# Shaping a minibinder for a bacterial protein

Our target is a bacterial carboxymuconolactone decarboxylase-like domain-containing protein.

Here is its sequence: MNDKAPMAELYCEGRKQFIDLVPNGGARLDALFHTTPALGELAVGVVYGHLHQRPGLDPRLREAATFAAIVAAGMVGPPLSVHFKTGLASGLAPGEYTELLLQASAFTGFPRAVATADRLNQLFAEEGMTSPPAPAPRAVVLEFCDAVRDNREHFPVSPQIRALLRPPHQLQVTATAADQVLVESYQKGHPLPRGLLLVRVDGERIVAVTLFDPV

And here is our starting minibinder: MVEVVAATDETLTLRITVEADGEERSGLAKVPRDIPPIEVMHLSRGLERRLRHGIPFRTESFS

Structure prediction before any mutation:
């Protein structure tokens, strides 16, 4: 009789489940727990061998809860990188990680959330993923910028504003549902935005533009 | 640092202050009273960077 036989079975099942979720998962587990194999038996067996197999919560939701707990604990090492991968394999979308981080920050503290945000950017890059798309910019602001650039609007703006809205300047518009939106104008090779404009919207119309002009 | 130094029914005047090259630099930005906080954050970051690079600024509004 050996109390470790049930644990060994649990670990074998957990290892199988992890390998199904993560490419090269076996090698990753071996490297991660090289010095501490008993810790690996417990963690992998319990998390993937038991918890992920329970019917009462979708594995996707389990991974979301795990990610939030990792953020709350301030862990930016392997627990974060591993569960980033297993979460994707379990159905979490890249954009959901930023939302989970935002949600968790309200309950765990912003310094930990900021540290996690740094690590997430690295993890997206390591997976060959682009950053999650920002919410779409407001269409009326984009159309305003185009119309002023093309002289199609009667809204009077200074020649300097018109120049900031034309090539070679590239525009970045803050993605917001709000009725005031910051527009940034960049020129390649400069250390900071060349233009900063606050655009006020009323319904589908631009009603004011404020330039914060360099002196 | 961003601080409100004046307010009317329609506008806020923000003082943007940074320390750079051993000196304190500041400027005044006039914004609508109801500006969303996230736009204040983005605007202040841009203006602080200008001040750190020795580029003062002023506000010009159109309606």
């Amino acid at each position: 009789m050996n109390d470790k036989a049930p644990m060994a079975e649990l670990y074998c099942e957990g290892r199988k489940q992890f390998i199904d979720l993560v490419p090269n998962g076996g090698a990753r587990l071996d490297a991660l727990f090289h010095t501490t194999p008993a810790l690996g038996e417990l963690a992998v067996g319990v998390v993937y061998g038991h918890l992920h197999q329970r019917p009462g919560l979708d594995p996707r939701l389990r991974e979301a809860a795990t990610f939030a707990a990792i953020v709350a604990a301030g862990m930016v090492g392997p627990p974060l990188s591993v569960h980033f991968k297993t979460g994707l394999a379990s159905g979490l979308a890249p954009g959901e990680y930023t939302e989970l981080l935002l949600q968790a920050s309200a309950f765990t503290g912003f310094p930990r959330a900021v540290a996690t945000a740094d690590r997430l950017n690295q993890l997206f890059a390591e997976e060959g993923m682009t950053s999650p798309p920002a919410p779409a910019p407001r269409a009326v602001v984009l159309e305003f910028c185009d119309a002023v650039r093309d002289n199609r609007e009667h809204f009077p703006v200074s020649p300097q504003i018109r120049a900031l809205l034309r090539p070679p300047h590239q525009l970045q518009v803050t993605a917001t549902a709000a009725d005031q939106v910051l527009v940034e104008s960049y020129q390649k090779g400069h250390p900071l935005p060349r233009g900063l404009l606050l655009v006020r919207v009323d319904g589908e119309r631009i009603v004011a533009v404020t330039l914060f002009d360099p002196v | 640092m961003v601080e409100v130094v004046a307010a009317t029914d329609e506008t806020l005047t923000l003082r943007i202050t940074v320390e750079a090259d051993g000196e304190e630099r500041s400027g005044l930005a006039k914004v609508p009273r109801d500006i969303p906080p996230i736009e204040v954050m983005h605007l202040s970051r841009g203006l602080e960077r200008r001040l750190r690079h020795g580029i003062p600024f002023r506000t010009e509004s159109f309606s």

Every structure and binding effect we discuss is computed, not measured in a laboratory.

## The binder's fourth strand and first helix

We begin with Phe57Tyr, and under this swap, interaction with the target is predicted to be strongly disfavoured. The binder's Phe57, in its fourth strand, only grazes target Asp213, Pro214 and Val215. Tyrosine adds just a hydroxyl, yet the candidate cannot be placed reliably on the target. Such light contacts don't explain the loss. We keep the parent sequence, our best design so far.

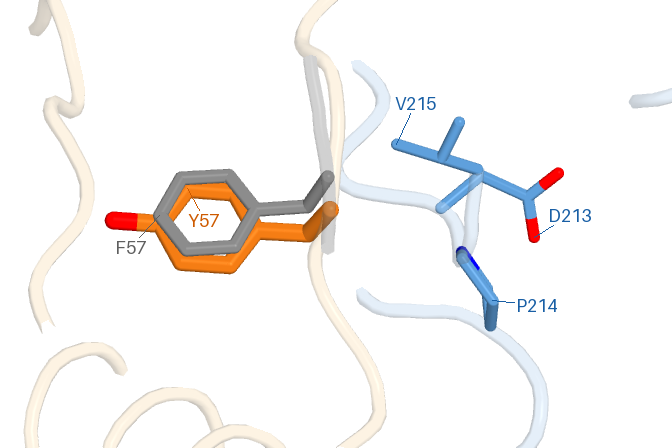
Phe57Tyr beside target Asp213, Pro214 and Val215, with the old side chain gray, the new one orange and target residues blue. Each close-up shows one of several predicted models, with close polar atoms joined by dashes; the discussion ignores those that don't recur across predictions.

Next is Glu39Ser, and the predicted grip loosens. From the binder's first helix, Glu39 touches target Val181 and hydrogen-bonds to Thr174 and the Leu182 backbone. The candidate's pose is uncertain, but serine may be too short to reach this surface. We leave it behind.

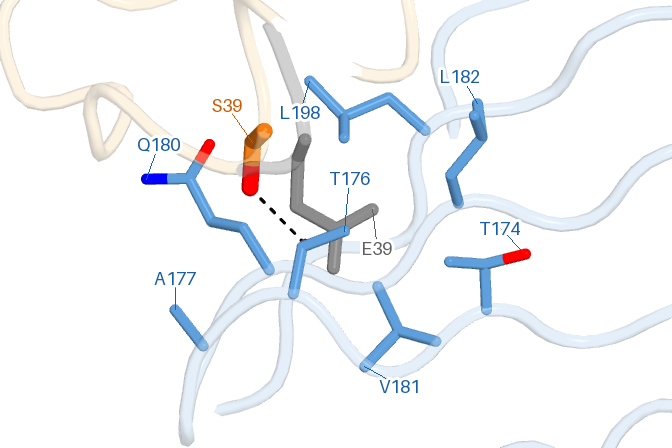
Glu39Ser with target Thr174, Val181, Leu182 and their neighbours.

Bearing Leu47Tyr, the binder is expected to bind far less strongly. Its Leu47, further along the helix, rests against target Leu196 and Phe212. No dependable pose emerges with tyrosine, whose larger, polar-tipped ring probably fits this oily patch poorly. Leucine stays.

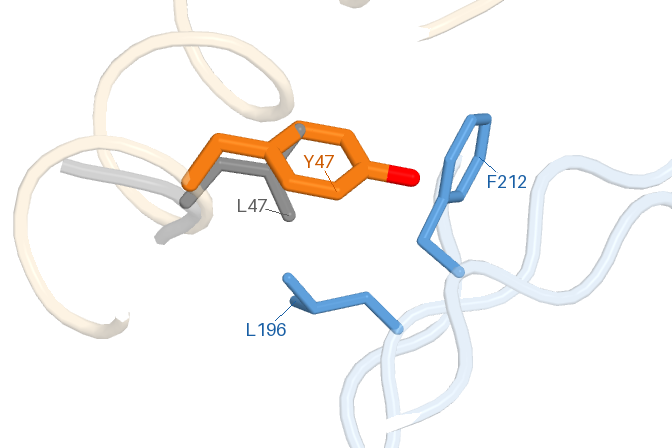
Leu47Tyr laid onto the parent's pose, beside target Leu196 and Phe212.

As for Leu43Gln, the modelled binding is much looser. One helical turn back, the binder's Leu43 nestles among target Leu182, Leu196 and Phe212. We can't say where glutamine settles, but burying an amide among those side chains would likely leave it short of hydrogen-bond partners. We drop this swap.

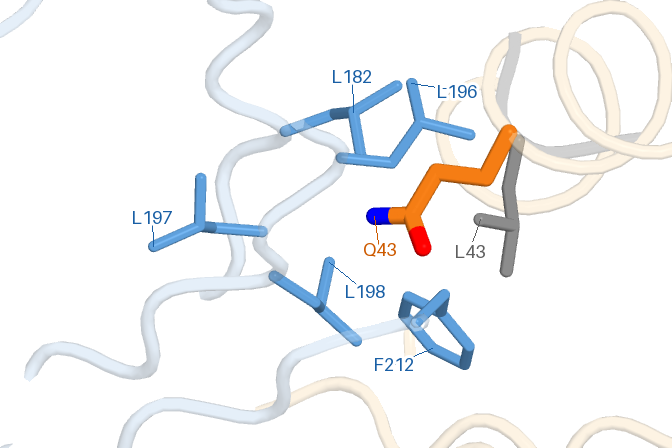
Leu43Gln overlaid on the parent's pose, near target Leu182, Leu196 and Phe212.

With Arg58Leu, predicted affinity is far lower than the parent sequence's. In the fourth strand, the binder's Arg58 makes a backbone hydrogen bond and a salt bridge with target Asp213, and leans on Val215. The candidate has no trustworthy pose. Leucine cannot form that salt bridge, which plausibly accounts for the loss, and we retain arginine.

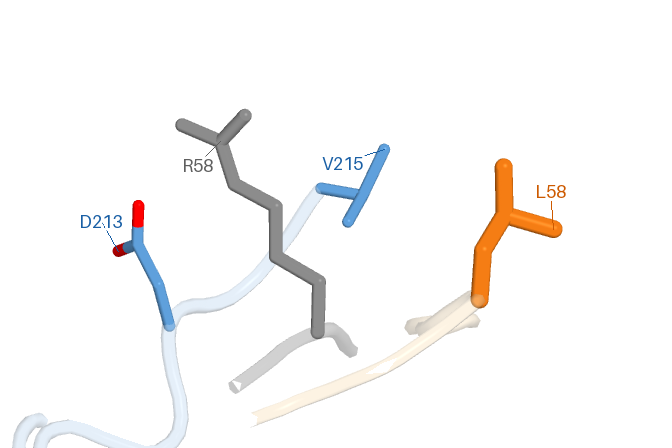
Arg58Leu laid onto the parent's pose, with target Asp213 and Val215.

## Along the target's C-terminal strand

Under Ile55Tyr, the computed interaction is disfavoured. Ile55 sits in a binder loop, against target Pro214. Aromatic rings often stack well on proline, but here the placement becomes doubtful, so perhaps this spot suits a more compact group. The parent sequence stands.

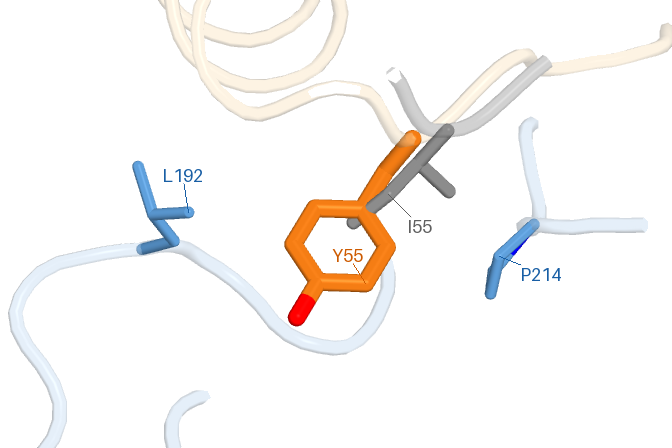
Ile55Tyr near target Leu192 and Pro214.

Now take Phe62Tyr, where the modelled grip slackens. The binder's Phe62, late in the fourth strand, pairs its backbone with target Val209 and lays its ring against Ser158 and Ile161. Without a reliable new pose, we can only suspect that the extra hydroxyl is awkward to accommodate. We keep phenylalanine.

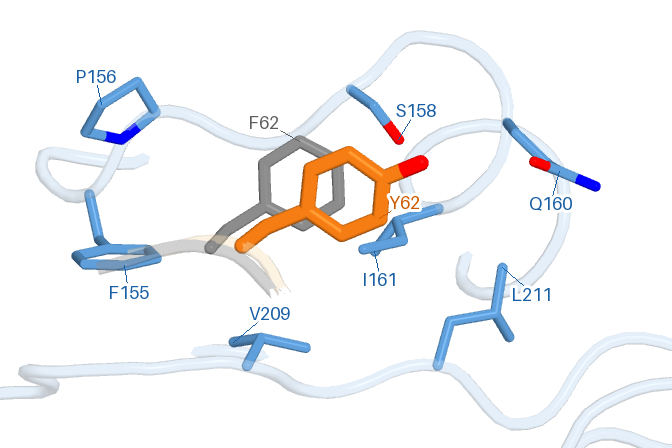
Phe62Tyr among target residues including Ser158, Ile161 and Val209.

Carrying Ala29Gln, the binder is predicted to bind much less strongly. Its Ala29, in the third strand, presents a small methyl group to target Phe212. Glutamine is longer and polar, and may well crowd that ring, though its position is unresolved. Alanine remains.

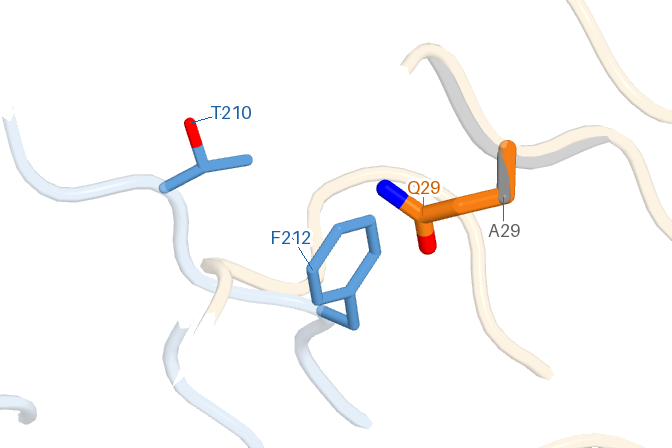
Ala29Gln overlaid on the parent's pose, beside target Thr210 and Phe212.

What about Leu43Pro? We expect far looser binding. We are back at the binder leucine that meets target Leu182, Leu196 and Phe212, and again no convincing complex appears. Proline offers less nonpolar reach and may distort the helix. Together with the glutamine result, this suggests a need for a helix-friendly hydrophobic residue, so leucine stays.

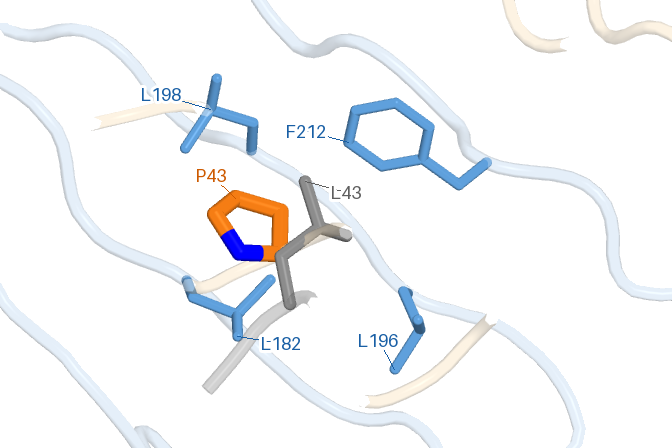
Leu43Pro with target Leu182, Leu196, Leu198 and Phe212.

For Ser63Val, computed affinity falls below the parent sequence's. Ser63 is the binder's terminal residue and merely brushes target Phe155, Val207 and Ala208. The valine candidate's pose is uncertain, and those faint contacts offer no clear reason. We set it aside.

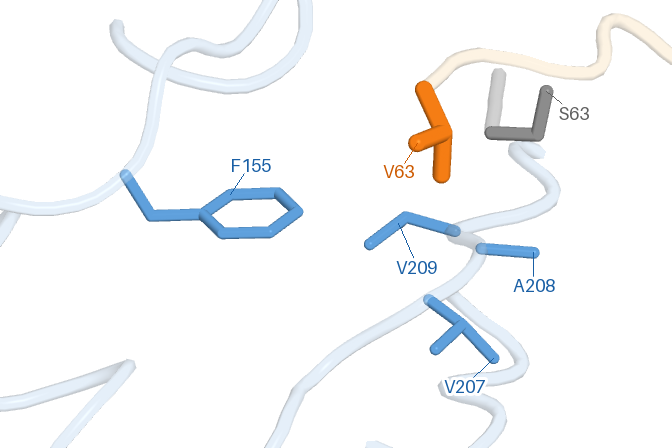
Ser63Val near target Phe155, Val207, Ala208 and Val209.

With Glu60Asp, interaction is predicted to be disfavoured. The binder's Glu60 pairs its strand backbone with target Leu211 and lies near the similarly charged Asp213. Aspartate keeps the negative charge and generally suits strands less well. Weaker pairing is one possible explanation, though we have no firm pose to check. Glutamate is retained.

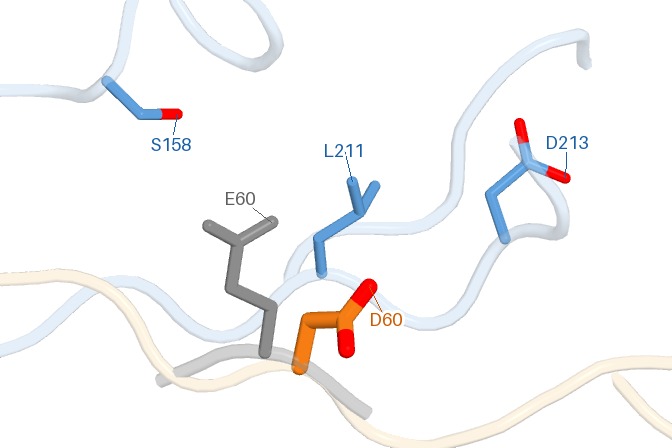
Glu60Asp beside target Ser158, Leu211 and Asp213.

Then comes Phe62His, and the expected grip weakens. Recall that the binder's phenyl ring lies against target Ser158 and Ile161. Histidine is smaller and more polar, and its placement is unclear. Since tyrosine also loses ground, this site seems to prefer a wholly nonpolar ring. The parent sequence is unchanged.

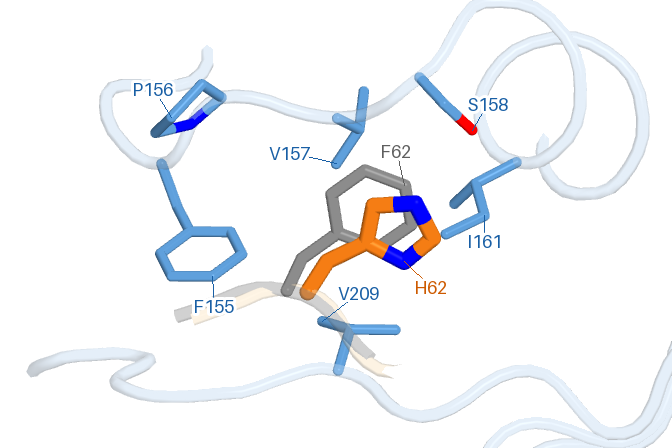
Phe62His with target Phe155, Ser158, Ile161 and nearby residues.

## The target's surface beneath the binder helix

Bearing Arg50Trp, the binder is predicted to bind far more strongly. In the parent's helix, Arg50 hydrogen-bonds to the backbones of target Arg194 and Phe212 and touches Leu196 and Pro214. Tryptophan hydrogen-bonds to the target's Pro193 backbone instead. It still touches Leu196 and Pro214, and also spreads across Pro193, Gly195, Phe212 and Asp213.

Why might that help? The broad indole can cover a largely nonpolar surface while still donating a hydrogen bond. Elsewhere, binder Glu39 loses touch with target Val181, binder Arg49 leaves target Leu192, and binder Glu60 is no longer close to the negative charge of target Asp213. This candidate becomes our parent sequence.

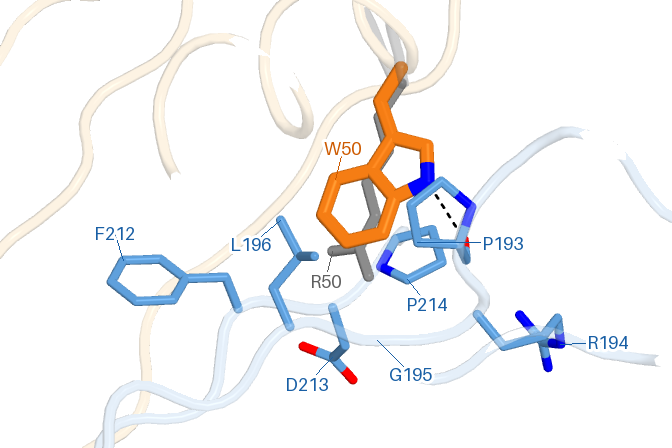
Arg50Trp with target Pro193, Gly195, Leu196, Phe212, Pro214 and their neighbours.

As for Glu39Ile on this new parent, the modelled binding is tighter. The binder gives up glutamate's hydrogen bonds to target Thr174 and the Leu182 backbone, and isoleucine settles against Ala177, Gln180 and Leu198. Remember that serine fares worse here, albeit on the earlier parent. Those hydrogen bonds appear dispensable if enough nonpolar bulk replaces them.

The neighbours adjust too. Binder Pro36 shifts from target Ala178 to Ala177, and binder His42 reaches target Ala175. Target Gln180 loses its contact with binder Pro32 and its backbone hydrogen bond with binder Asp34, which now lies near the like-charged target Asp179. We carry Glu39Ile forward alongside Arg50Trp.

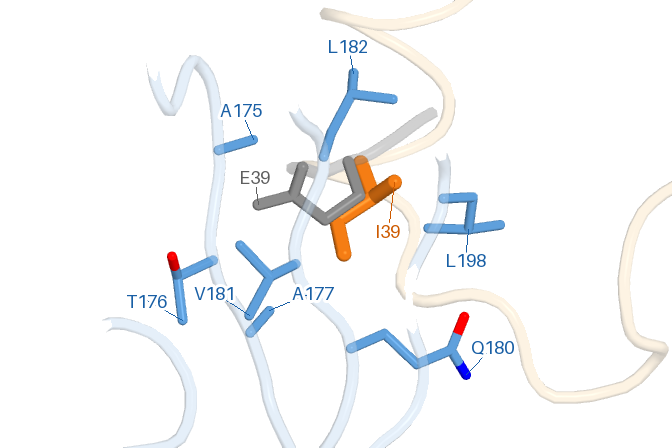
Glu39Ile among target residues including Ala177, Gln180, Leu182 and Leu198.

With His53Phe, predicted affinity is about the same as the parent sequence's. The binder's His53, toward the end of the helix, touches target Leu192, and so does phenylalanine. The more hydrophobic ring finds no new partner, which may be why little changes. We keep histidine.

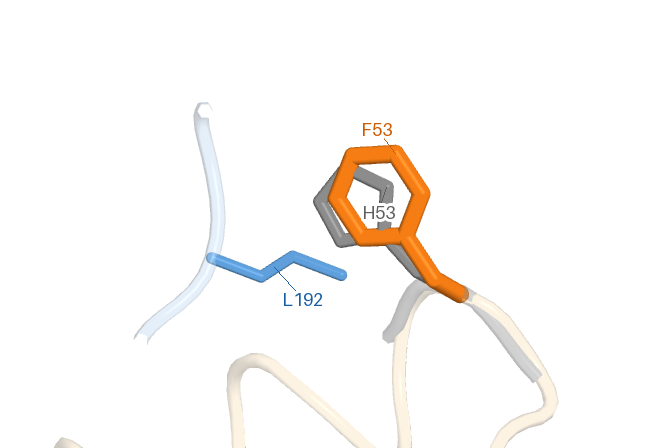
His53Phe beside target Leu192.

## The whole interface

Our best design is therefore Glu39Ile/Arg50Trp, with a confidently modelled interface and far better predicted binding than the start.

Here is its sequence: MVEVVAATDETLTLRITVEADGEERSGLAKVPRDIPPIIVMHLSRGLERWLRHGIPFRTESFS

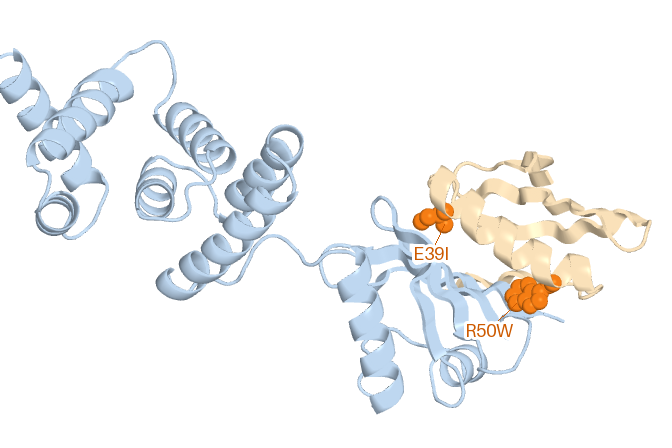
The final complex, with the target pale blue, the binder pale orange and the Glu39Ile/Arg50Trp side chains as orange spheres.

So what does this target want? The predictions favour a hydrophobic helix face over target Leu182, Leu196, Leu198 and Phe212. On the binder, that means a broad, hydrogen-bonding tryptophan at 50, which brings the largest gain, along with isoleucine at 39 and leucines at 43 and 47. A small alanine at 29 and a compact isoleucine at 55 border that face.

They also favour a binder strand paired with the backbone of target Val209, Leu211 and Asp213. That strand does best with arginine at 58 for the salt bridge, glutamate over aspartate at 60, and a nonpolar phenylalanine at 62.

And what should we avoid in the binder? The predictions argue against glutamine at 29 or 43, proline at 43, serine at 39, leucine at 58, histidine at 62, and tyrosine at 47, 55 or 62. Even the lightly engaged Phe57 and Ser63 are preferred to the replacements tried, so a faint contact is no assurance that a position is free to change.